# Editing an antibody Fv against a DUF1806 protein

The target, a DUF1806 domain-containing protein from Bacillales: MKPIVKDAVQQSLEQFLNQPVYIHLETTTGAYSAHRDPNNMTVVAYIRNAKVKYSQAKIKGQGPFRVGLKSEDGWIYAEGLTDFTIDENGALLLAGYLPGGKLAISLQISTDPFPV

The starting antibody Fv: VH: EVQLQQSGPELVQPGASVKISCKTSGYSSTVKAIHWVKQSHGKSLEWIGGIEVKKGETSYKQSFKDKATLTVDKSSSTAYMELNSLTSEDSAVYYCATLHFNYWGQGTLVTVSA VL: DILLTQSPAILSVSPGERVSFSCRASQSVLSFLHWFQQRINGSPRLLIEYGKLRESGIPSRFSGSGSGTDFTLTINSVESEDIADYYCQQNRFLPWTFGSGTKLEIK

The predicted pose of the binder on its target:
């Protein structure tokens, strides 16, 4: 993972426009709360391999960043993004790391399904 | 890590054709695209074109559209570039590289001589 | 086509000196400019992506800066192994283009 270069992420988002893609979106803020207070419920919400088609996409901010994807009737939204990679298969992998390196959010987009 | 292995040097006559191979291997078994680059002796690098592996879609620099043909064989993980109607100006080292230009083949020397 | 003008054509420096390579684009390439090293008889080696991001395994003495039309590659303390040709490359617009290169020599 590398620090986000906004132009590179924006270009990659646009390469996925108007075609079926697979989305992984995950939050881990509940895990942070559980580590601080063992009586807190760990809340992990994620989507794995949801198939979507989006017609608009934008990355905004100066760090941390946010990404919005507009589908026909809705939006996919991720904030707190700090790092990216575009892998050799062309998948866009976005992550938001807290100070100290703990993962807080992940958004991944691919034309191929993600493994399990 | 991805590795790109190119076919060996070619010595060919003017007017002939040559087909250069570029086999991908390593831990990452799938690459999105293979690009081809020409370097004439003592000169800079020149992008020839690229091929998207999954769909076989190609993009060429205009000056190479009638010179080069890019193909891919997914079953062998091998990309090919065919150069036709060779002249002495086609004598160069030809490289293949991955989408991000972070992995390069070793180069294939093509020499066109009478 | 985007013309990348590299200057100077040749840099001749002593070991341990700081050296800077210039690349100017004929129009804005945003952050889509990358730097390569090519040693004699070698394949190009990616050094810097997107004007500033050092590739894995590249020594920290290499750094990059700039965006838009003006880009700089810097070696903060040149070593003898840095003798090579250096190229910038843009991939914002097709056809993708390389600069003419700068040769680094050690006195």

The site spans a helix bearing Asp7, Ala8 and Gln11, strand residues including Phe84 and Ile86, and loop residues including Lys2, Val5, Glu88, Asn89 and Asp112. VL mostly faces the target's N-terminal end and Phe84, while VH meets the stretch from Ile86 to Asn89 and reaches Asp112.

Antibody residues are marked VH or VL and numbered sequentially along each chain; unmarked residues are the target's. Every structure and binding effect here is a computational prediction, not a measurement.

## Candidate 1: VL Tyr50→Trp

VL Tyr50, in CDR-L2, rests against Val5, Ala8 and Phe84. The way I read the prediction, VL Tyr50→Trp is a large loss for binding relative to the start. No reliable pose emerges. Tryptophan is bulkier and lacks the hydroxyl, so it may match this hydrophobic patch less well.

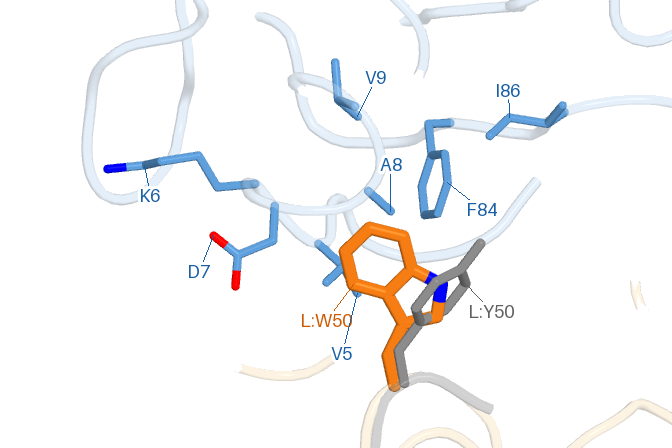
VL Tyr50→Trp laid onto the earlier pose near Val5, Ala8 and Phe84, with the old side chain gray, the new one orange and target residues blue. These views use one predicted model apiece and draw its polar contacts as dashes; only those that persist from model to model count as bonds in the text.

## Candidate 2: VH Asn102→Ile + VL Tyr50→Trp

The same tryptophan now comes with an edit at VH Asn102, a CDR-H3 residue that hydrogen-bonds to Glu88. It would seem that the pair leaves predicted affinity far lower, and the placement is again uncertain. Isoleucine's side chain cannot hydrogen-bond, but the tryptophan alone could account for the drop.

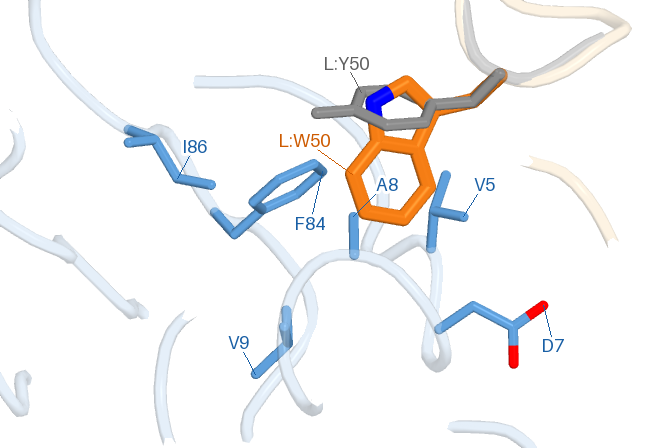
VL Tyr50→Trp laid onto the earlier pose beside Val5, Ala8, Phe84 and Ile86.

## Candidate 3: VH Lys54→Leu + VL Phe32→Gln

VH Lys54, in CDR-H2, forms a salt bridge with Asp112, and VL Phe32, in CDR-L1, lies against Asp7, Ala8 and Gln11. Under these edits, computed affinity goes down sharply, with no convincing complex. One removes a complementary charge and the other a flat aromatic surface; either or both could be responsible.

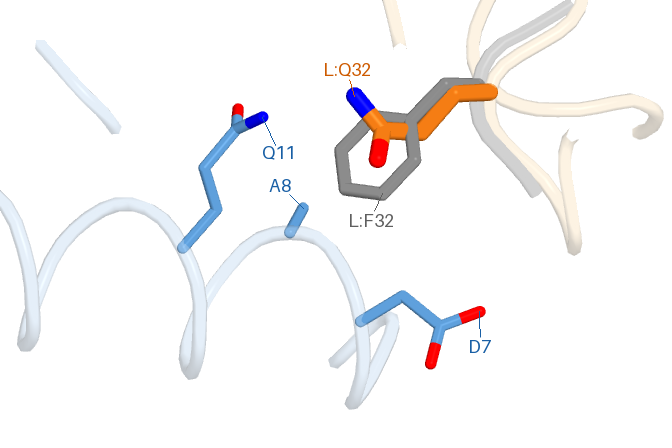
VL Phe32→Gln overlaid on the earlier pose next to Asp7, Ala8 and Gln11.

## Candidate 4: VL Ser31→Ile

VL Ser31, in CDR-L1, nestles against Asp7 and hydrogen-bonds to it through both backbone and side chain. With isoleucine there, predicted affinity is greatly diminished versus the best design so far. The docking becomes uncertain. A small hydroxyl suits a carboxylate, whereas a branched hydrocarbon probably crowds it and offers no side-chain bond.

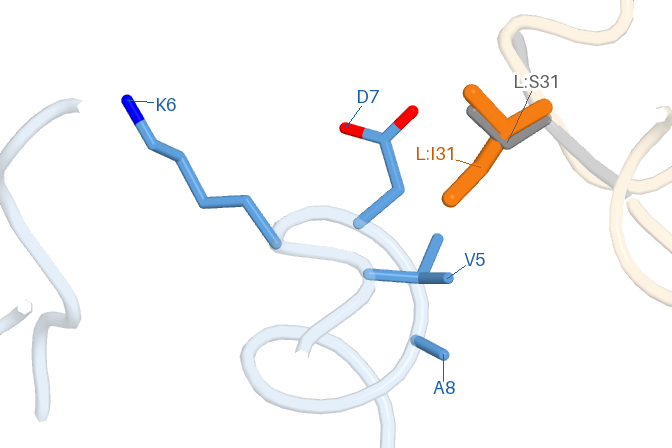
VL Ser31→Ile overlaid on the earlier pose near Val5, Lys6 and Asp7.

## Candidate 5: VH Ser28→Phe + VL Tyr50→Phe

VH Ser28, in CDR-H1, only grazes Glu88, while VL Tyr50 covers Val5, Ala8 and Phe84. This combination greatly weakens modelled affinity and yields no dependable pose. The missing tyrosine hydroxyl might matter, but so might the new bulk in VH, and this candidate cannot separate them.

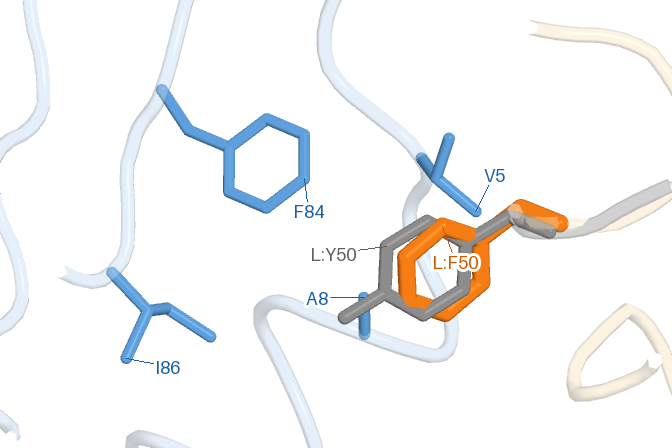
VL Tyr50→Phe placed on the earlier pose by Val5, Ala8, Phe84 and Ile86.

## Candidate 6: VH Lys55→Gln

VH Lys55, in CDR-H2, has no lasting contact with the target. Introducing glutamine is expected to lower binding a great deal, and the complex is no longer placed with confidence. The edit removes a positive charge, but the contacts do not explain the result.

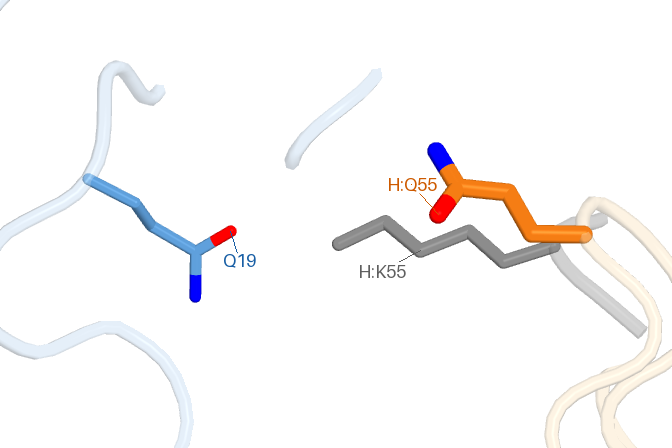
VH Lys55→Gln placed on the earlier pose, with Gln19 drawn.

## Candidate 7: VH Val31→Ile + VL Phe32→Met

VH Val31, in CDR-H1, just brushes Glu88, and VL Phe32 leans on Asp7, Ala8 and Gln11. As I read it, the pair is a predicted loss for binding, though milder than those before. The pose remains doubtful. Flexible methionine may cover the helix less well than a ring does, but neither edit is isolated.

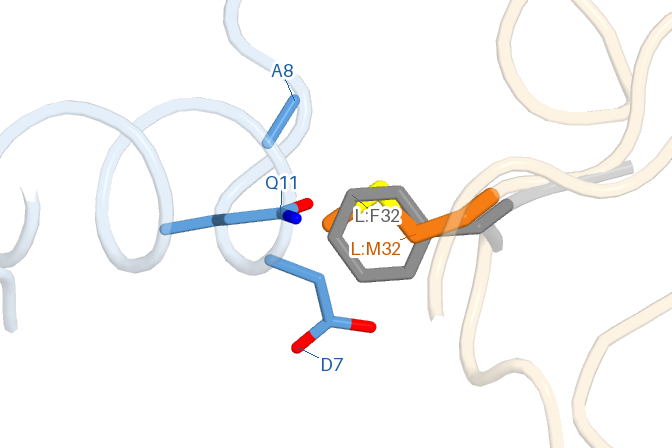
VL Phe32→Met beside Asp7, Ala8 and Gln11.

## Candidate 8: VL Ser31→Arg

This edit again replaces the serine that hydrogen-bonds to Asp7. It would seem that VL Ser31→Arg leaves computed affinity much lower, with no settled pose. Arginine could in principle pair with aspartate, so its shortfall, like isoleucine's, suggests that the position needs something small.

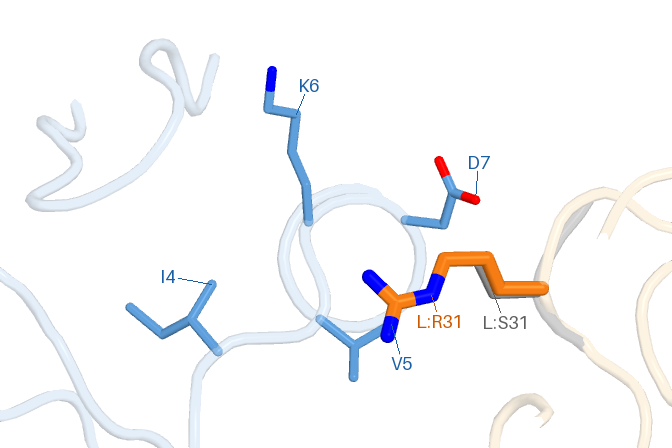
VL Ser31→Arg superimposed on the earlier pose near Ile4, Val5, Lys6 and Asp7.

## Candidate 9: VL Ser31→Phe + VL Tyr50→Ala

These edits enlarge the residue bonded to Asp7 and shrink the one covering Val5, Ala8 and Phe84. Under the pair, predicted affinity falls steeply, and no trustworthy arrangement appears. Crowding at Asp7 and an uncovered hydrophobic patch are both plausible causes.

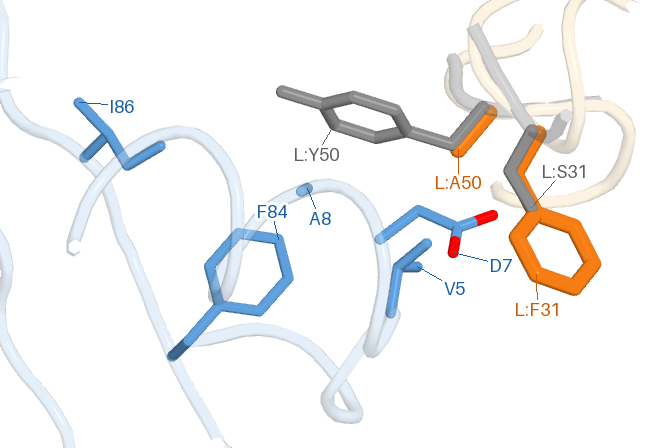
VL Ser31→Phe + VL Tyr50→Ala superimposed on the earlier pose with Val5, Asp7, Ala8 and Phe84.

## Candidate 10: VH His100→Asn

VH His100, in CDR-H3, presses against Ile86 and hydrogen-bonds to its backbone. With asparagine there, predicted affinity improves over the starting design, making this the best design so far.

Asparagine keeps the backbone bond and gives up the packing. The polar link therefore seems to be what counts, and a compact amide may supply it more comfortably than a ring.

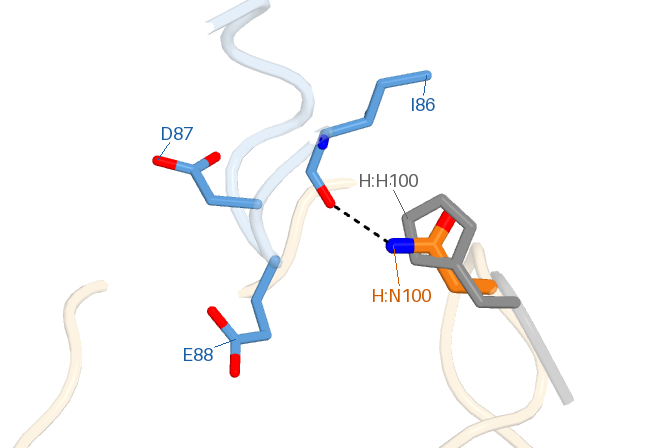
VH His100→Asn alongside Ile86, Asp87 and Glu88.

## Candidate 11: VL Tyr50→Arg

On the design carrying VH Asn100, VL Tyr50 still sits on Val5, Ala8 and Phe84. Swapping it for arginine severely weakens expected affinity and leaves the binding mode unresolved. A flexible, charged side chain is probably a poor partner for these nonpolar residues.

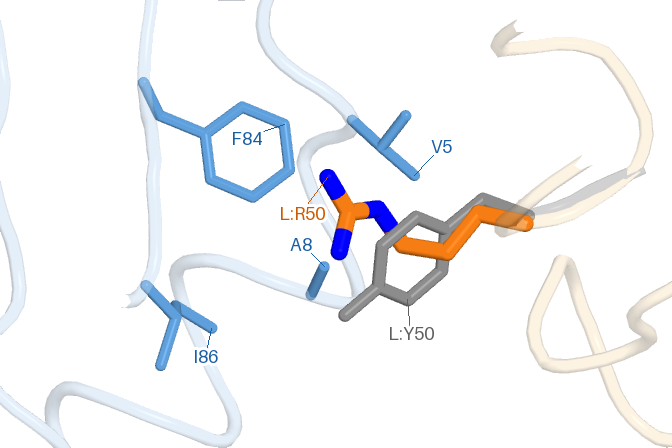
VL Tyr50→Arg laid onto the earlier pose near Val5, Ala8, Phe84 and Ile86.

## Candidate 12: VL Leu30→Glu

VL Leu30, in CDR-L1, lies against Asp7. Introducing glutamate is predicted to raise binding, and the edit joins VH Asn100 in the best design so far.

The new side chain puts a negative charge close to Asp7, which would ordinarily be unfavorable. The contacts offer no explanation for the gain.

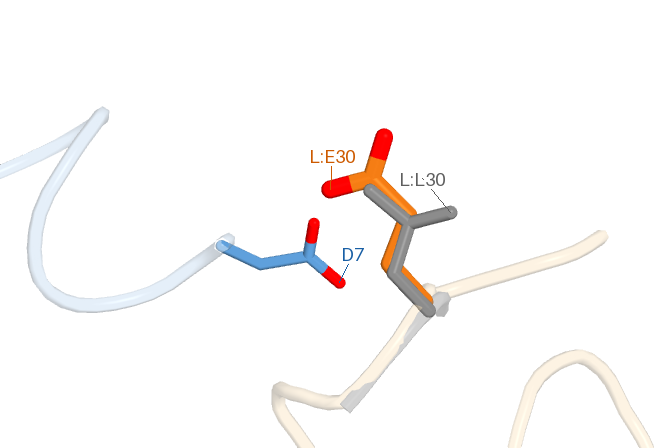
VL Leu30→Glu next to Asp7.

## Candidate 13: VH Ala33→Ile

VH Ala33, in CDR-H1, makes no consistent target contact. The way I read the prediction, VH Ala33→Ile is essentially a non-event for binding, so the best design so far stands.

Isoleucine also stays clear of the target, but CDR-H3 changes its hold on Glu88. VH Leu99 gains a backbone hydrogen bond to it and VH Asn100 packs against it, while VH Asn102 loses its bond. These changes may roughly cancel.

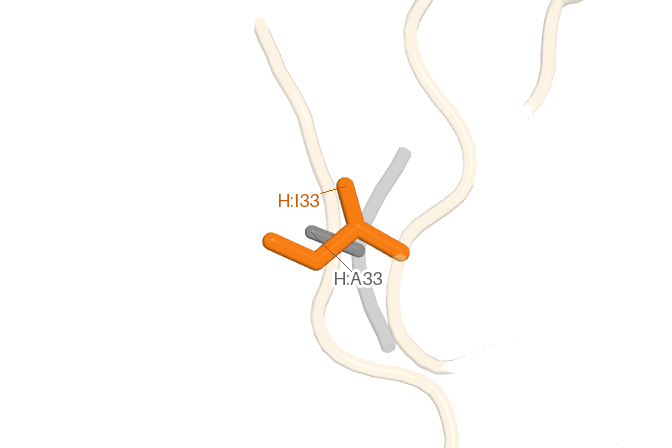
VH Ala33→Ile, with no target residue close enough to draw.

## Candidate 14: VH Ala33→Ile + VH Thr98→Ser

The same edit at non-contacting VH Ala33 is paired with one at VH Thr98, which hydrogen-bonds to Glu88 from CDR-H3. It would seem that together they leave modelled affinity higher, and both are carried into the best design so far.

Serine keeps the bond to Glu88. The previous candidate's rearrangement recurs, and VH Asn100 now adds a backbone hydrogen bond to Glu88. Since the isoleucine alone is neutral, the serine appears to make the difference, perhaps because dropping a methyl lets the loop settle closer. Whether it helps without the isoleucine is untested.

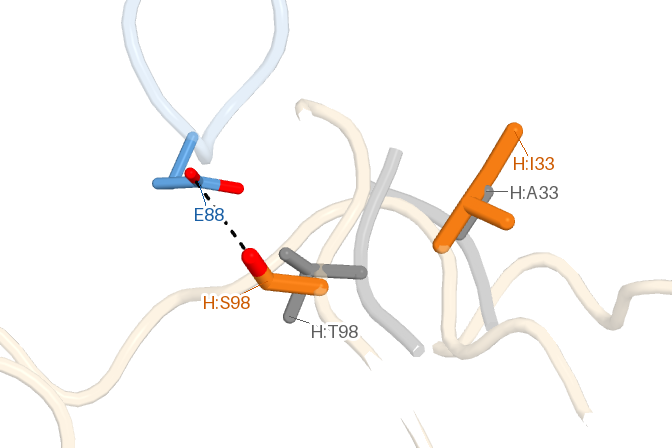
VH Ala33→Ile + VH Thr98→Ser, shown with Glu88.

## Candidate 15: VH Val31→Glu

VH Val31 makes only glancing contact with Glu88. Under VH Val31→Glu, computed affinity drops far below that of the best design so far.

The glutamate lands against the likewise negative Asp112. VH Tyr27 gains contact with Glu88, but VH Lys32 loses its backbone bond to Glu88 and its packing on Asn89, and VH Asn100 loses its backbone bond to Glu88. An extra acid in this acidic region probably disturbs the grip on the loop.

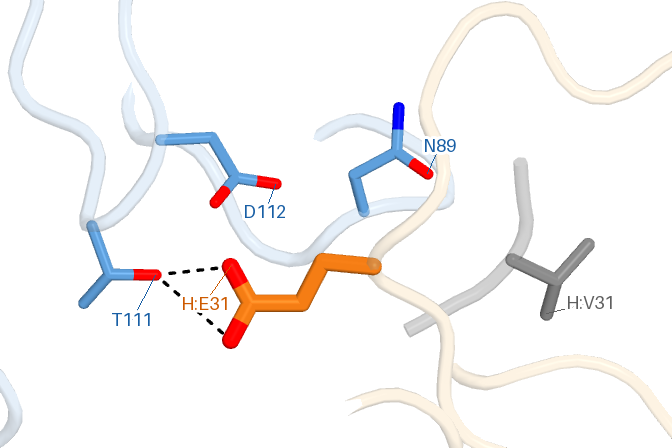
VH Val31→Glu near Asn89, Thr111 and Asp112, with the old binder laid onto the new pose.

## Candidate 16: VH Tyr103→Leu

VH Tyr103, in CDR-H3, rests against Glu88. With leucine in its place, predicted affinity is diminished versus the best design so far.

Leucine still touches Glu88, but the backbone bond from VH Asn100 to that residue disappears. The broad tyrosine ring may help hold Glu88 in position for it.

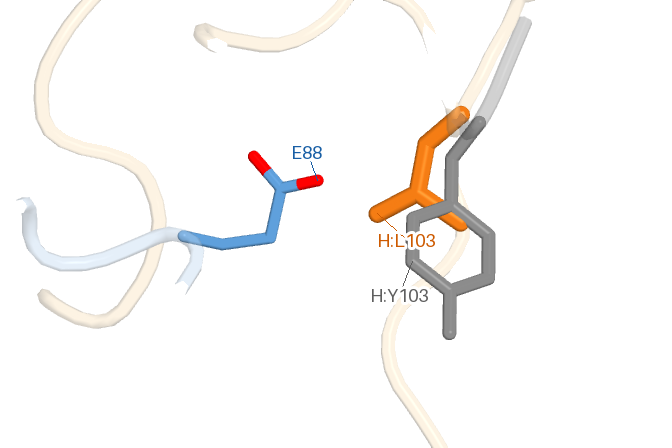
VH Tyr103→Leu beside Glu88.

## Candidate 17: VL Glu49→Arg

VL Glu49 is a framework residue that forms a salt bridge with Lys2. Reversing its charge weakens expected affinity for the target.

Arginine finds no stable contact. VL Glu55 also loses its salt bridge to Lys2 and VL Leu53 stops packing on it, although VL Arg54 gains a backbone bond to it. The added positive charge likely displaces Lys2 from its acidic partners.

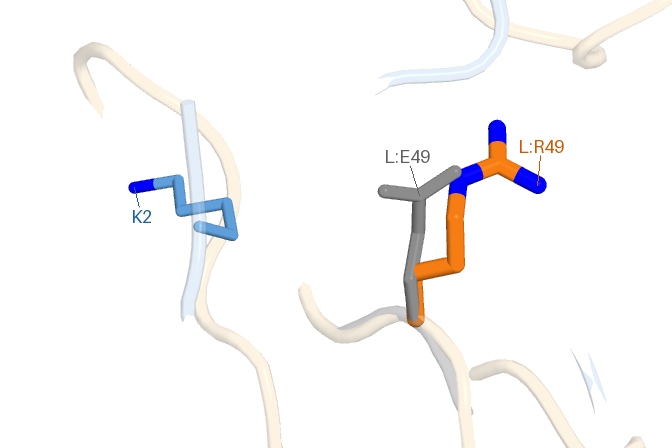
VL Glu49→Arg, shown with Lys2.

## Candidate 18: VL Tyr50→Trp

This edit to the tyrosine covering Val5, Ala8 and Phe84 returns, now on a design with four accumulated edits. Introducing it is predicted to lower binding, though less drastically than in candidate 1.

This time tryptophan has a defined pose: it keeps the tyrosine's partners and reaches Ile86, while VL Glu30 packs against Asp7. The contacts do not explain the loss, but they show that touching more of the target need not help.

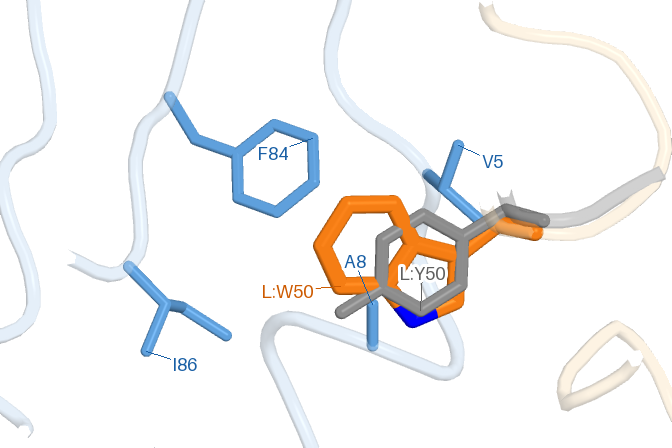
VL Tyr50→Trp against Val5, Ala8, Phe84 and Ile86.

## The overall best design

Candidate 14 is the overall best, with a confidently modelled interface and far better predicted binding than the start. It carries VH Ala33→Ile + VH Thr98→Ser + VH His100→Asn + VL Leu30→Glu.

Its sequence: VH: EVQLQQSGPELVQPGASVKISCKTSGYSSTVKIIHWVKQSHGKSLEWIGGIEVKKGETSYKQSFKDKATLTVDKSSSTAYMELNSLTSEDSAVYYCASLNFNYWGQGTLVTVSA VL: DILLTQSPAILSVSPGERVSFSCRASQSVESFLHWFQQRINGSPRLLIEYGKLRESGIPSRFSGSGSGTDFTLTINSVESEDIADYYCQQNRFLPWTFGSGTKLEIK

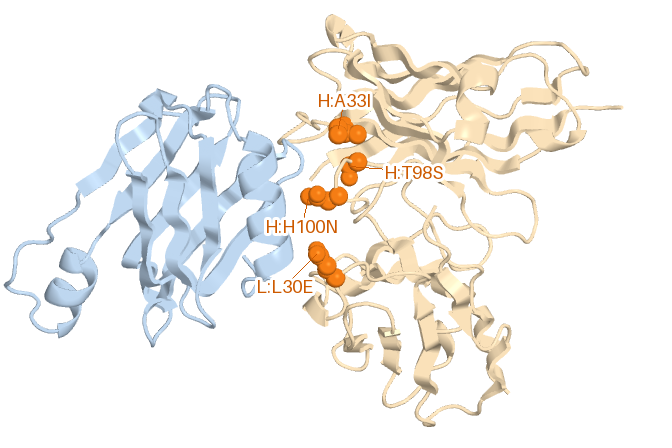
The whole final complex, with the target pale blue, the binder pale orange and side chains that differ from the start as orange spheres.

## What this target wants from a binder

The predictions favor a close hydrogen-bonding grip on Glu88. Small polar VH Ser98 and the backbones of VH Lys32, Leu99 and Asn100 supply it, with aromatic VH Tyr103 alongside and VH Ile33 in the background. The amide of VH Asn100 suits the backbone of Ile86.

On the VL side, they favor tyrosine at position 50 over Val5, Ala8 and Phe84, and a small hydroxyl at position 31 for Asp7. Lys2 is best met by acidic VL Glu49 and Glu55. VL Phe32 on the helix and VH Lys54 opposite Asp112 look worth keeping, though neither is edited alone. VL Glu30 and VH Lys55 are favored for reasons the contacts leave open.

The predictions argue against bulk at VL 31, tryptophan or arginine at VL 50, a positive charge at VL 49, an acid at VH 31 and leucine in place of the ring at VH 103.